A binder for this site on UPF0125 protein E6H57_08015, from Pseudomonadota, had to satisfy two kinds of chemistry at once. Small aliphatic side chains on a helical stretch and a neighbouring strand lay among aspartates, an arginine and exposed backbone groups. Covering nonpolar surface is generally favourable, but covering a polar group costs it its water, so a binder must supply a partner in return.

Target sequence: MATIRVEVVYARPEGADAVTVRLASDATVADALVASGILQRHPEALGSKVGIFGKLVAHDVRIADGDRVEIYRPLAIDPKEARRARAKQSKAARARRKRVR

Starting nanobody (VHH): QVQLQESGGGLVQPGGSLRLSCAASGSTSGSLYMGWYRQTPGNQRELVATIMSDGGTIYADSLKGRFTISRENAENTVYLQMNSLKPEDTAIYYCKYLQQTGEGEFAAYWGQGTQVTVSS

Computed backbone of the complex, before any changes:
């Protein structure tokens, strides 16, 4: 059975906890989180949002060989991230926007 | 080798409840989590809930508050209590078992699935 190698990272101001795990090729984000042991070492991360290459993903998303699963710190800054994302999207949309005819 | 046996599926009216069970047998040492996924035809399996060996749980956001996962640690049995069932909950429900088999080595096992049908 083919396996995939996935890195799980939980970064904090005082340092990062990073673990590489080998999982079955049909593994999900949830599998990687649990297999890493990070949720046990850092219980505050249970239920945190998770990303792959900077994009939020659901826990049932299939992961691929070489993926880096990032556990985000608890939700203290989520509204600011949403505002920044909307502002960036607005700029891109304005640049692409067609003239009204 | 781990074998999983699901039970408790069936036909139920909207608003009803079901309790699914999944029992793990075989070489069950090193259990990390047990959980439930569900699948409709033509779609990928989606997470419903997991419970880790230390009791931590993860739920799909859309199911929060209606479903409860629990585990009998000594018996390697997981339960899914499903309340306030809706037609969109109709699916095959699969038990999943994640096991550590060595340092940095893990295996996942799936049950054969149990059908849940919510229809008036």
């Amino acid at each position: 059975m083919a396996t995939i190698r996935v890195e799980v990272v939980y970064a904090r101001p005082e340092g990062a906890d990073a673990v590489t795990v080998r999982l079955a090729s049909d593994a999900t984000v949830a599998d990687a989180l649990v297999a890493s042991g990070i949720l046990q070492r850092h219980p505050e991360a249970l239920g945190s949002k998770v990303g792959i290459f900077g994009k939020l993903v659901a826990h049932d998303v299939r992961i691929a060989d070489g993926d880096r699963v990032e556990i985000y710190r608890p939700l203290a800054i989520d509204p600011k991230e949403a505002r920044r994302a909307r502002a960036k999207q607005s700029k891109a949309a304005r640049a692409r926007r067609k003239r009204v005819r | 080798q781990v074998q999983l046996q699901e039970s408790g599926g069936g036909l139920v009216q909207p608003g009803g409840s079901l309790r699914l069970s999944c029992a793990a047998s075989g070489s069950t040492s090193g259990s990390l989590y047990m959980g439930w996924y569900r699948q409709t035809p033509g779609n990928q399996r989606e997470l419903v809930a997991t419970i880790m060996s230390d009791g931590g749980t993860i739920y799909a956001d859309s199911l929060k508050g209606r479903f409860t996962i629990s585990r009998e640690n000594a018996e390697n049995t997981v339960y899914l209590q499903m309340n306030s069932l809706k037609p969109e909950d109709t699916a095959i429900y699969y038990c999943k078992y994640l096991q550590q088999t060595g340092e940095g080595e893990f295996a996942a096992y799936w049950g054969q699935g149990t059908q849940v049908t919510v229809s008036s």

Every structure and every verdict on binding here came from computation, with nothing measured. Residues are numbered sequentially along each chain, without an antibody numbering scheme. All edits were in the nanobody, and each variant was compared with the working design, the best one up to that point.

## Variant 1: Y33S+G104R

Y33S+G104R was predicted to improve binding. In CDR1, Y33 had hydrogen-bonded to target D31 and rested against D31 and V34; the smaller serine kept only the V34 contact. In CDR3, arginine preserved the backbone hydrogen bond that G104 had made with target R22 and added a contact with V19. Extra coverage of the strand may have helped, but the two edits could not be judged separately. Both entered the working design.

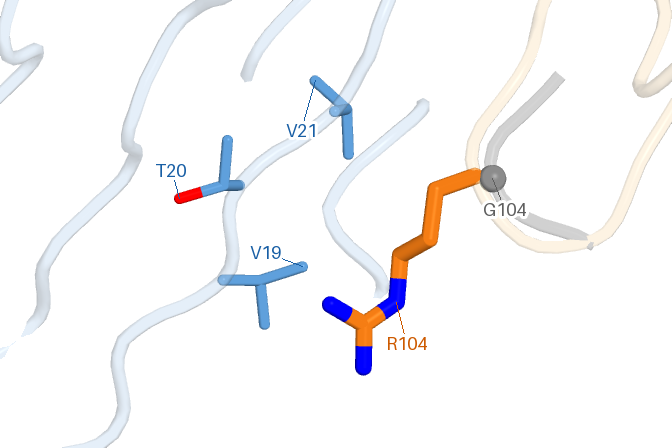
G104R beside target V19, T20 and V21, with the old residue in gray, the new one in orange and the target's residues in blue. Here and below, any dashes link polar atoms that lie close in one sampled model; some don't hold up in repeat predictions, and the text doesn't count them.

## Variant 2: K96Y

K96Y was predicted to impair binding severely. K96, in CDR3, had formed a salt bridge with target D31, whereas the tyrosine variant could not be placed reliably on the target. A bulky neutral ring cannot balance a carboxylate's charge, which plausibly explained the loss. Lysine stayed.

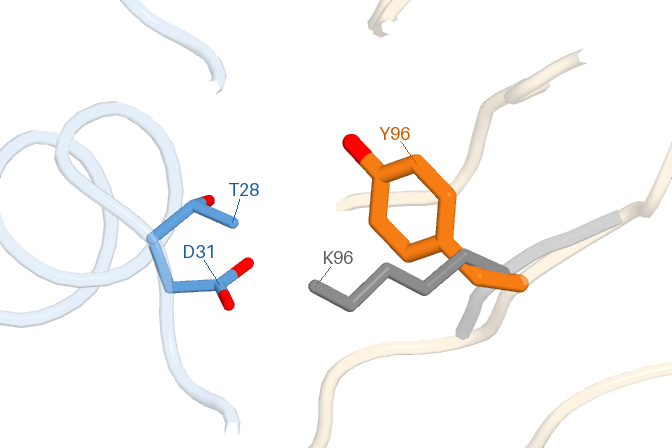
K96Y near target T28 and D31, with the variant laid onto the earlier design's pose.

## Variant 3: L32M

With L32M, the nanobody was more likely to bind, by the model. L32 in CDR1 had only grazed target V34 and A35, while methionine settled against V34. Its flexible, unbranched chain may have fitted the helix surface more closely. The gain came even though a salt bridge between binder E105 and target R22 disappeared. M32 was carried forward.

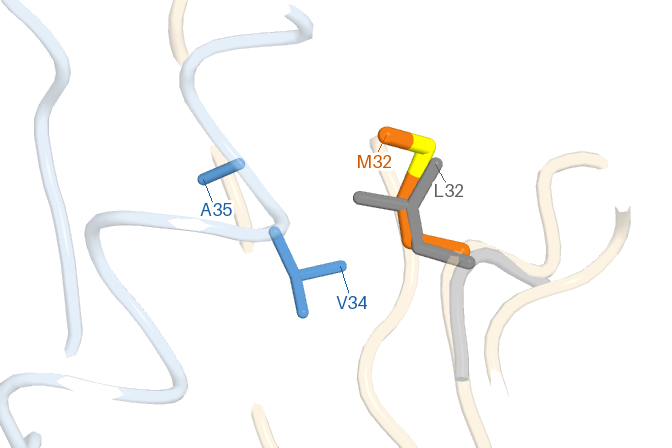
L32M next to target V34 and A35.

## Variant 4: D54E+R104G

D54E+R104G was predicted to impair binding. At CDR2 position 54, glutamate touched target Q40 just as aspartate had. Returning to glycine at 104 preserved the backbone bond to target R22 but gave up the V19 contact. Losing side-chain contact with the strand was a reasonable explanation, although the longer acid could also have contributed. Neither edit was kept.

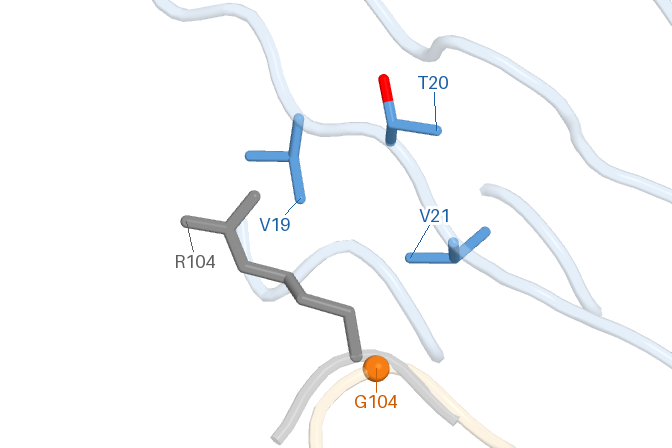
R104G beside target V19, T20 and V21.

## Variant 5: M32V+G56R

Predicted binding was about the same with M32V+G56R. Valine maintained the contact with target V34. In CDR2, where G56 had only brushed target L46, arginine lay against L39 and L46 and hydrogen-bonded to the L39 backbone. Meanwhile, binder S33 lost touch with target V34, and binder D54 with Q40. Gains and losses may have cancelled, and the working design stood.

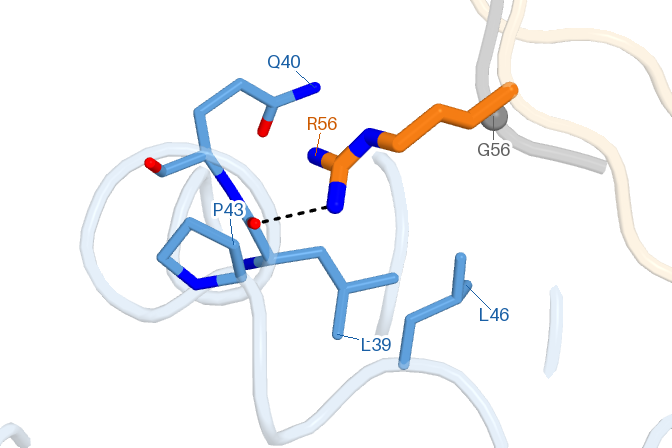
G56R among target L39, Q40, P43 and L46.

## Variant 6: A108H

A108H was predicted to improve binding. This CDR3 alanine had made no consistent contact with the target. Histidine reached a target loop, hydrogen-bonding to D26 and lying against D26 and A27. An imidazole offers both a flat surface and a hydrogen-bond donor, so it probably suited this small acidic patch. H108 joined the working design.

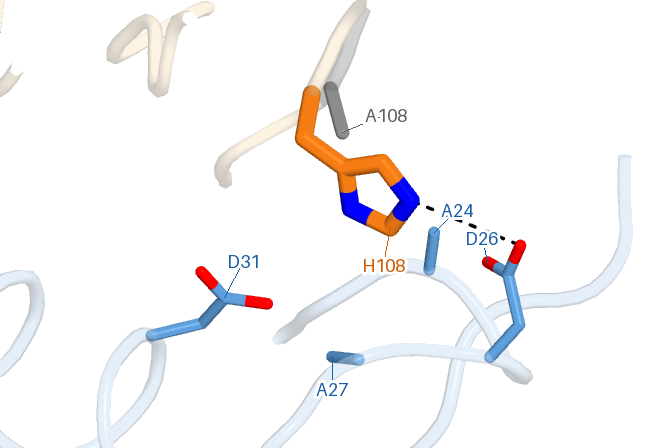
A108H with target A24, D26, A27 and D31.

## Variant 7: R104P

R104P left the nanobody about as likely to bind, by the model. The side-chain contact moved from target V19 to V21, and the backbone bond to R22 survived. Proline has no amide hydrogen to donate, so that bond presumably used its carbonyl. Arginine's positive charge appeared dispensable, but with no gain from the edit, R104 remained.

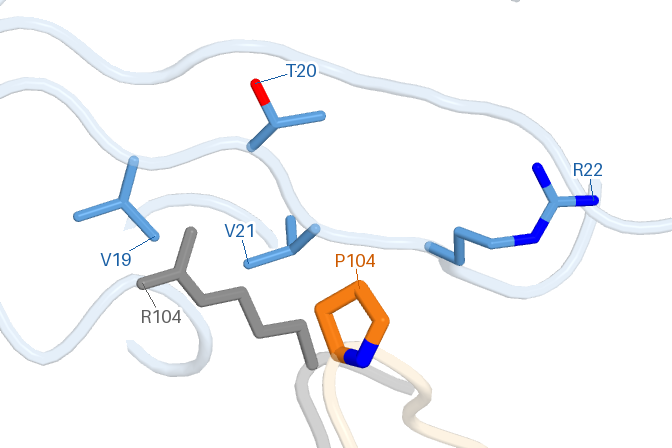
R104P along target V19, T20, V21 and R22.

## Variant 8: F106Y

F106Y made little difference to predicted binding. In CDR3, F106 had covered target V21, L23 and A35 while bonding backbone to backbone with R22. Tyrosine did all of this and added a hydrogen bond to the A35 backbone. The new bond may only have repaid the cost of taking the hydroxyl out of water. Phenylalanine was retained.

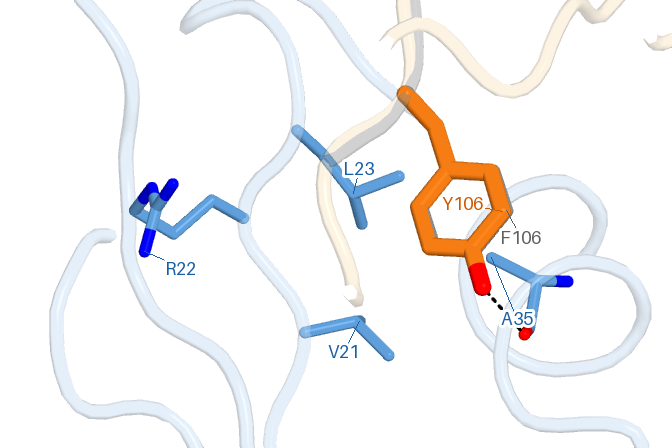
F106Y against target V21, R22, L23 and A35.

## Variant 9: G56E+K96R

The G56E+K96R variant was less likely to bind, by the model. Glutamate made fuller contact with target L46 than glycine had, and arginine kept the salt bridge to target D31, but binder H108 lost its contact with A27. The larger guanidinium group may have disturbed its surroundings, or a carboxylate may have been unwelcome beside a leucine. The pairing left the cause open, and both edits were dropped.

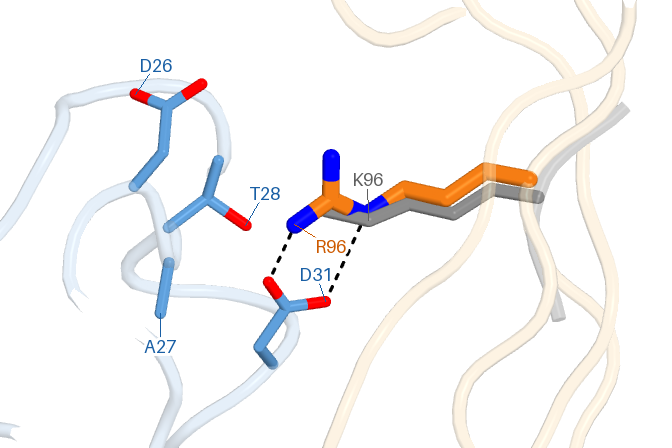
K96R near target D26, A27, T28 and D31.

## Variant 10: I58F+E105D

I58F+E105D left predicted binding essentially unchanged. I58 in CDR2 had touched target H59, and phenylalanine reached V34 as well. In CDR3, E105 had by now regained its salt bridge with target R22, and the shorter aspartate preserved both the bridge and the close contact. Broader nonpolar coverage brought no net benefit in this combination, so neither edit was adopted.

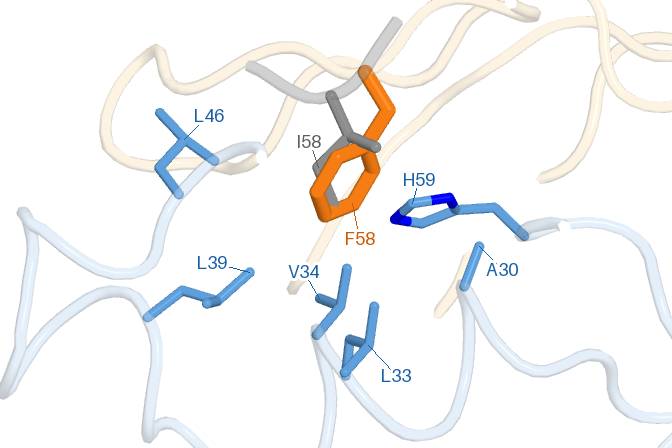
I58F among target A30, L33, V34, L39, L46 and H59.

## Variant 11: I58L

With I58L, the model rated binding about as likely as before. Moving the branch point of the side chain exchanged a contact with target H59 for contacts with L39 and L46. This region seemed to offer several comparable resting places for a hydrophobic group. Isoleucine stayed.

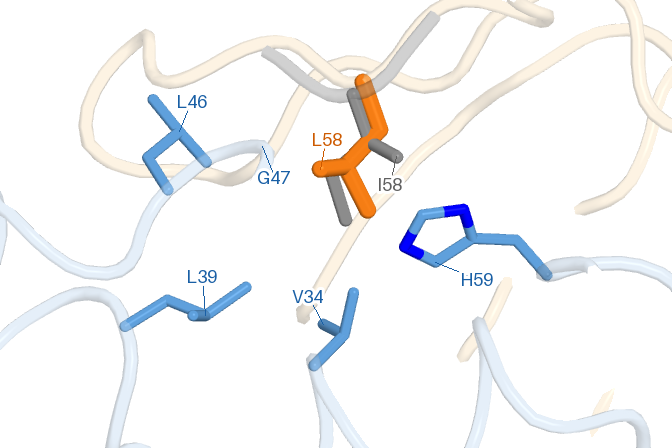
I58L with target V34, L39, L46, G47 and H59.

## Variant 12: L98F+H108I

L98F+H108I was far less likely to bind, by the model. L98 in CDR3 had sat against target D31 and V34, and H108 had engaged D26 and A27. The variant yielded no dependable complex from which to read new contacts. A rigid ring may have crowded the helix, and isoleucine could not supply histidine's hydrogen bond, but their shares of the loss were unknown. Both were rejected.

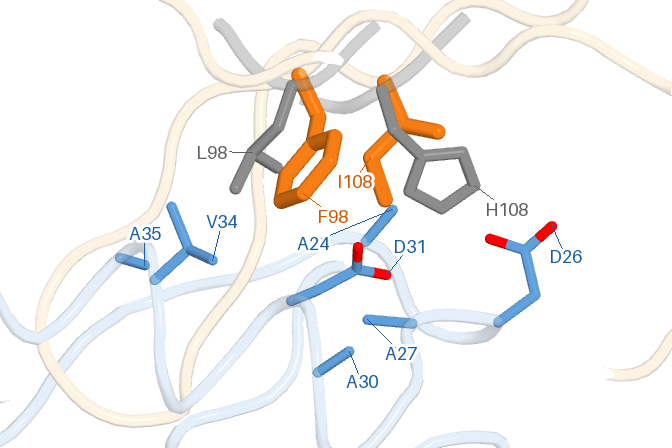
L98F+H108I near target A24, D26, A27, A30, D31, V34 and A35, with the variant laid onto the earlier design's pose.

## Variant 13: D54A

D54A had no clear effect on predicted binding. Alanine still touched target Q40, as aspartate had, which suggested that the carboxylate added little to this contact. The working design kept D54.

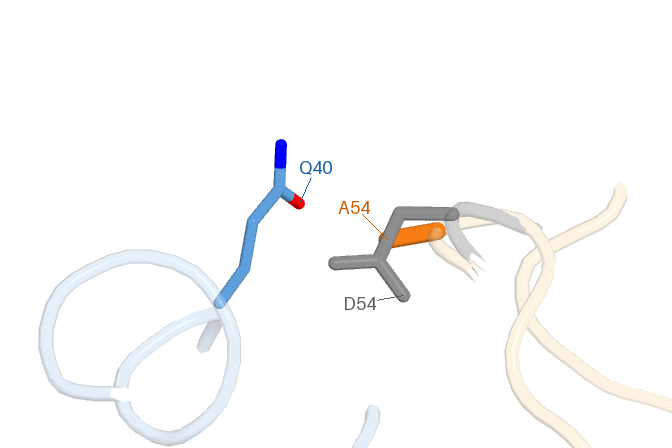
D54A beside target Q40.

## Variant 14: R104Y

Binding was predicted to hold steady with R104Y. Tyrosine reproduced both the contact with target V19 and the backbone bond to R22. Arginine, proline and tyrosine differ greatly, yet each laid some carbon against a valine of the strand, which glycine had not done. That shared feature probably mattered more than the residue's identity. Arginine was left in place.

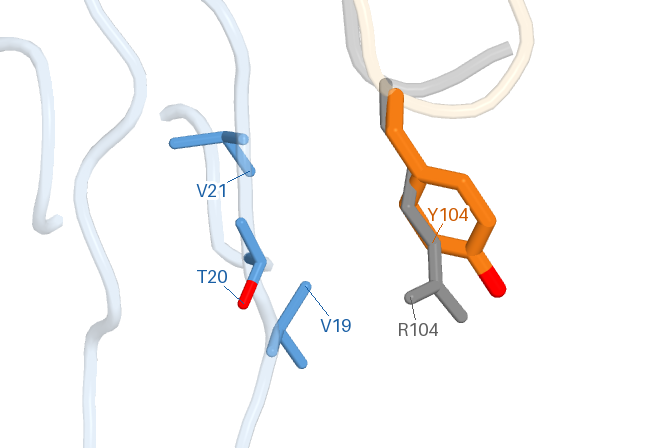
R104Y beside target V19, T20 and V21.

## Variant 15: L98Y

L98Y was predicted to impair binding sharply. Tyrosine still met target D31 and V34, as leucine had, but contacts failed elsewhere: framework residue Y37 no longer rested against target T28, and binder H108 no longer lay against D26 or A27. The larger ring probably propped the interface apart. This single edit also made crowding at 98 a more credible explanation for variant 12. Leucine was retained.

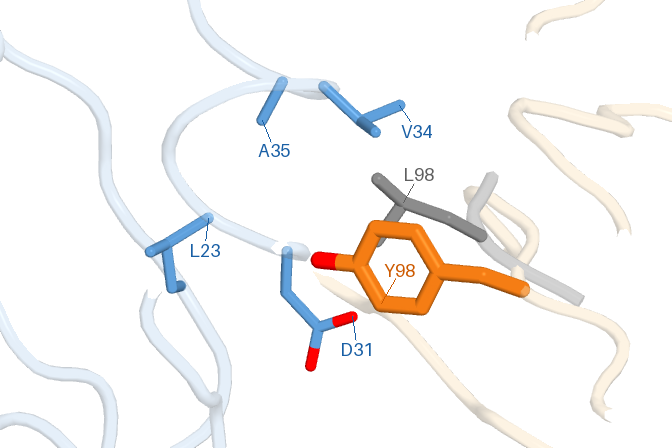
L98Y against target L23, D31, V34 and A35.

## Variant 16: S33N+S53T

S33N+S53T made the nanobody less likely to bind, by the model. Asparagine kept serine's contact with target V34, and threonine at CDR2 position 53 only skimmed Q40, as serine had. Binder L98 gained a contact with target A35, but binder M32, R104 and F106 lost theirs with V34, V19 and V21, respectively. The added bulk may have shifted the nanobody, though the local contacts did not show which edit was responsible. Both serines stayed.

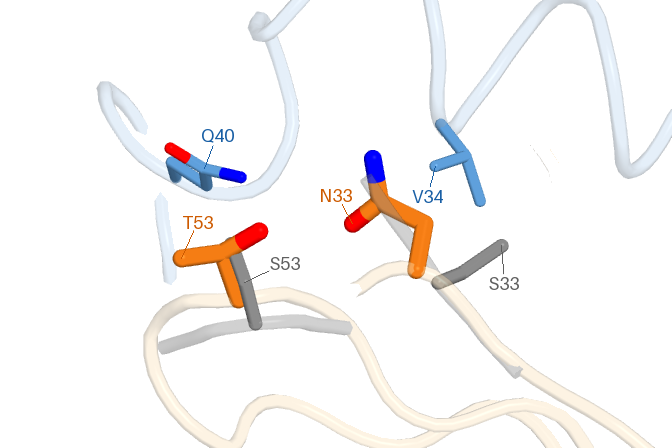
S33N+S53T near target V34 and Q40.

## Variant 17: F106L

F106L was predicted to impair binding greatly. Leucine kept the backbone bond to target R22 and the contact with A35, but no longer reached V21 or L23. Since phenylalanine and tyrosine had performed alike, a broad ring seemed necessary to span this patch between strand and helix. The edit was discarded.

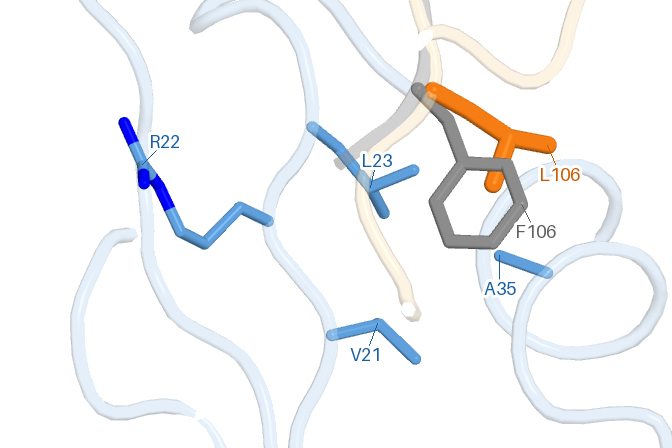
F106L with target V21, R22, L23 and A35.

## What the target favoured

The best design overall was variant 6, carrying L32M+Y33S+G104R+A108H. Its complex was modelled with confidence, and it was predicted to bind far better than the starting nanobody.

Final sequence: QVQLQESGGGLVQPGGSLRLSCAASGSTSGSMSMGWYRQTPGNQRELVATIMSDGGTIYADSLKGRFTISRENAENTVYLQMNSLKPEDTAIYYCKYLQQTGEREFAHYWGQGTQVTVSS

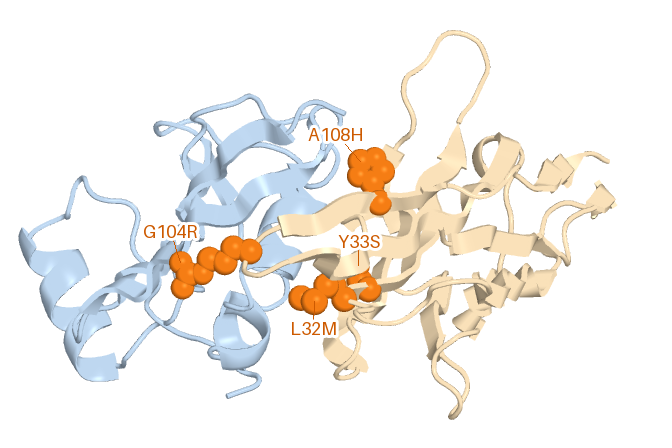
The whole final complex, with the target in pale blue, the binder in pale orange and the side chains that differ from the start as orange spheres.

The predictions placed most of the demands on CDR3. They favoured lysine at 96 to pair with target D31, leucine at 98 against D31 and V34, an aromatic ring at 106 across V21, L23 and A35, and histidine at 108 to bond with D26. Positions 104 and 106 held target R22 through the backbone, and 104 accepted varied side chains that touched the strand.

In CDR1, the model favoured methionine over leucine at 32 and, with less certainty, a small serine at 33, both against target V34. CDR2 appeared more permissive, tolerating alanine at 54 and different hydrophobic residues at 58. Binder Y37, L47 and M52 met target T28, D60 and V34/L39, respectively, but were never varied. Neither was binder E46, which remained close to the like charge of target D60.

The predictions argued most strongly against tyrosine in place of the lysine at 96, an aromatic ring at 98, and shrinking the ring at 106 to leucine. Added contacts alone often brought no predicted gain. What the model favoured was a side chain sized for its patch, with a polar partner for the acids D31 and D26, that left the rest of the interface seated.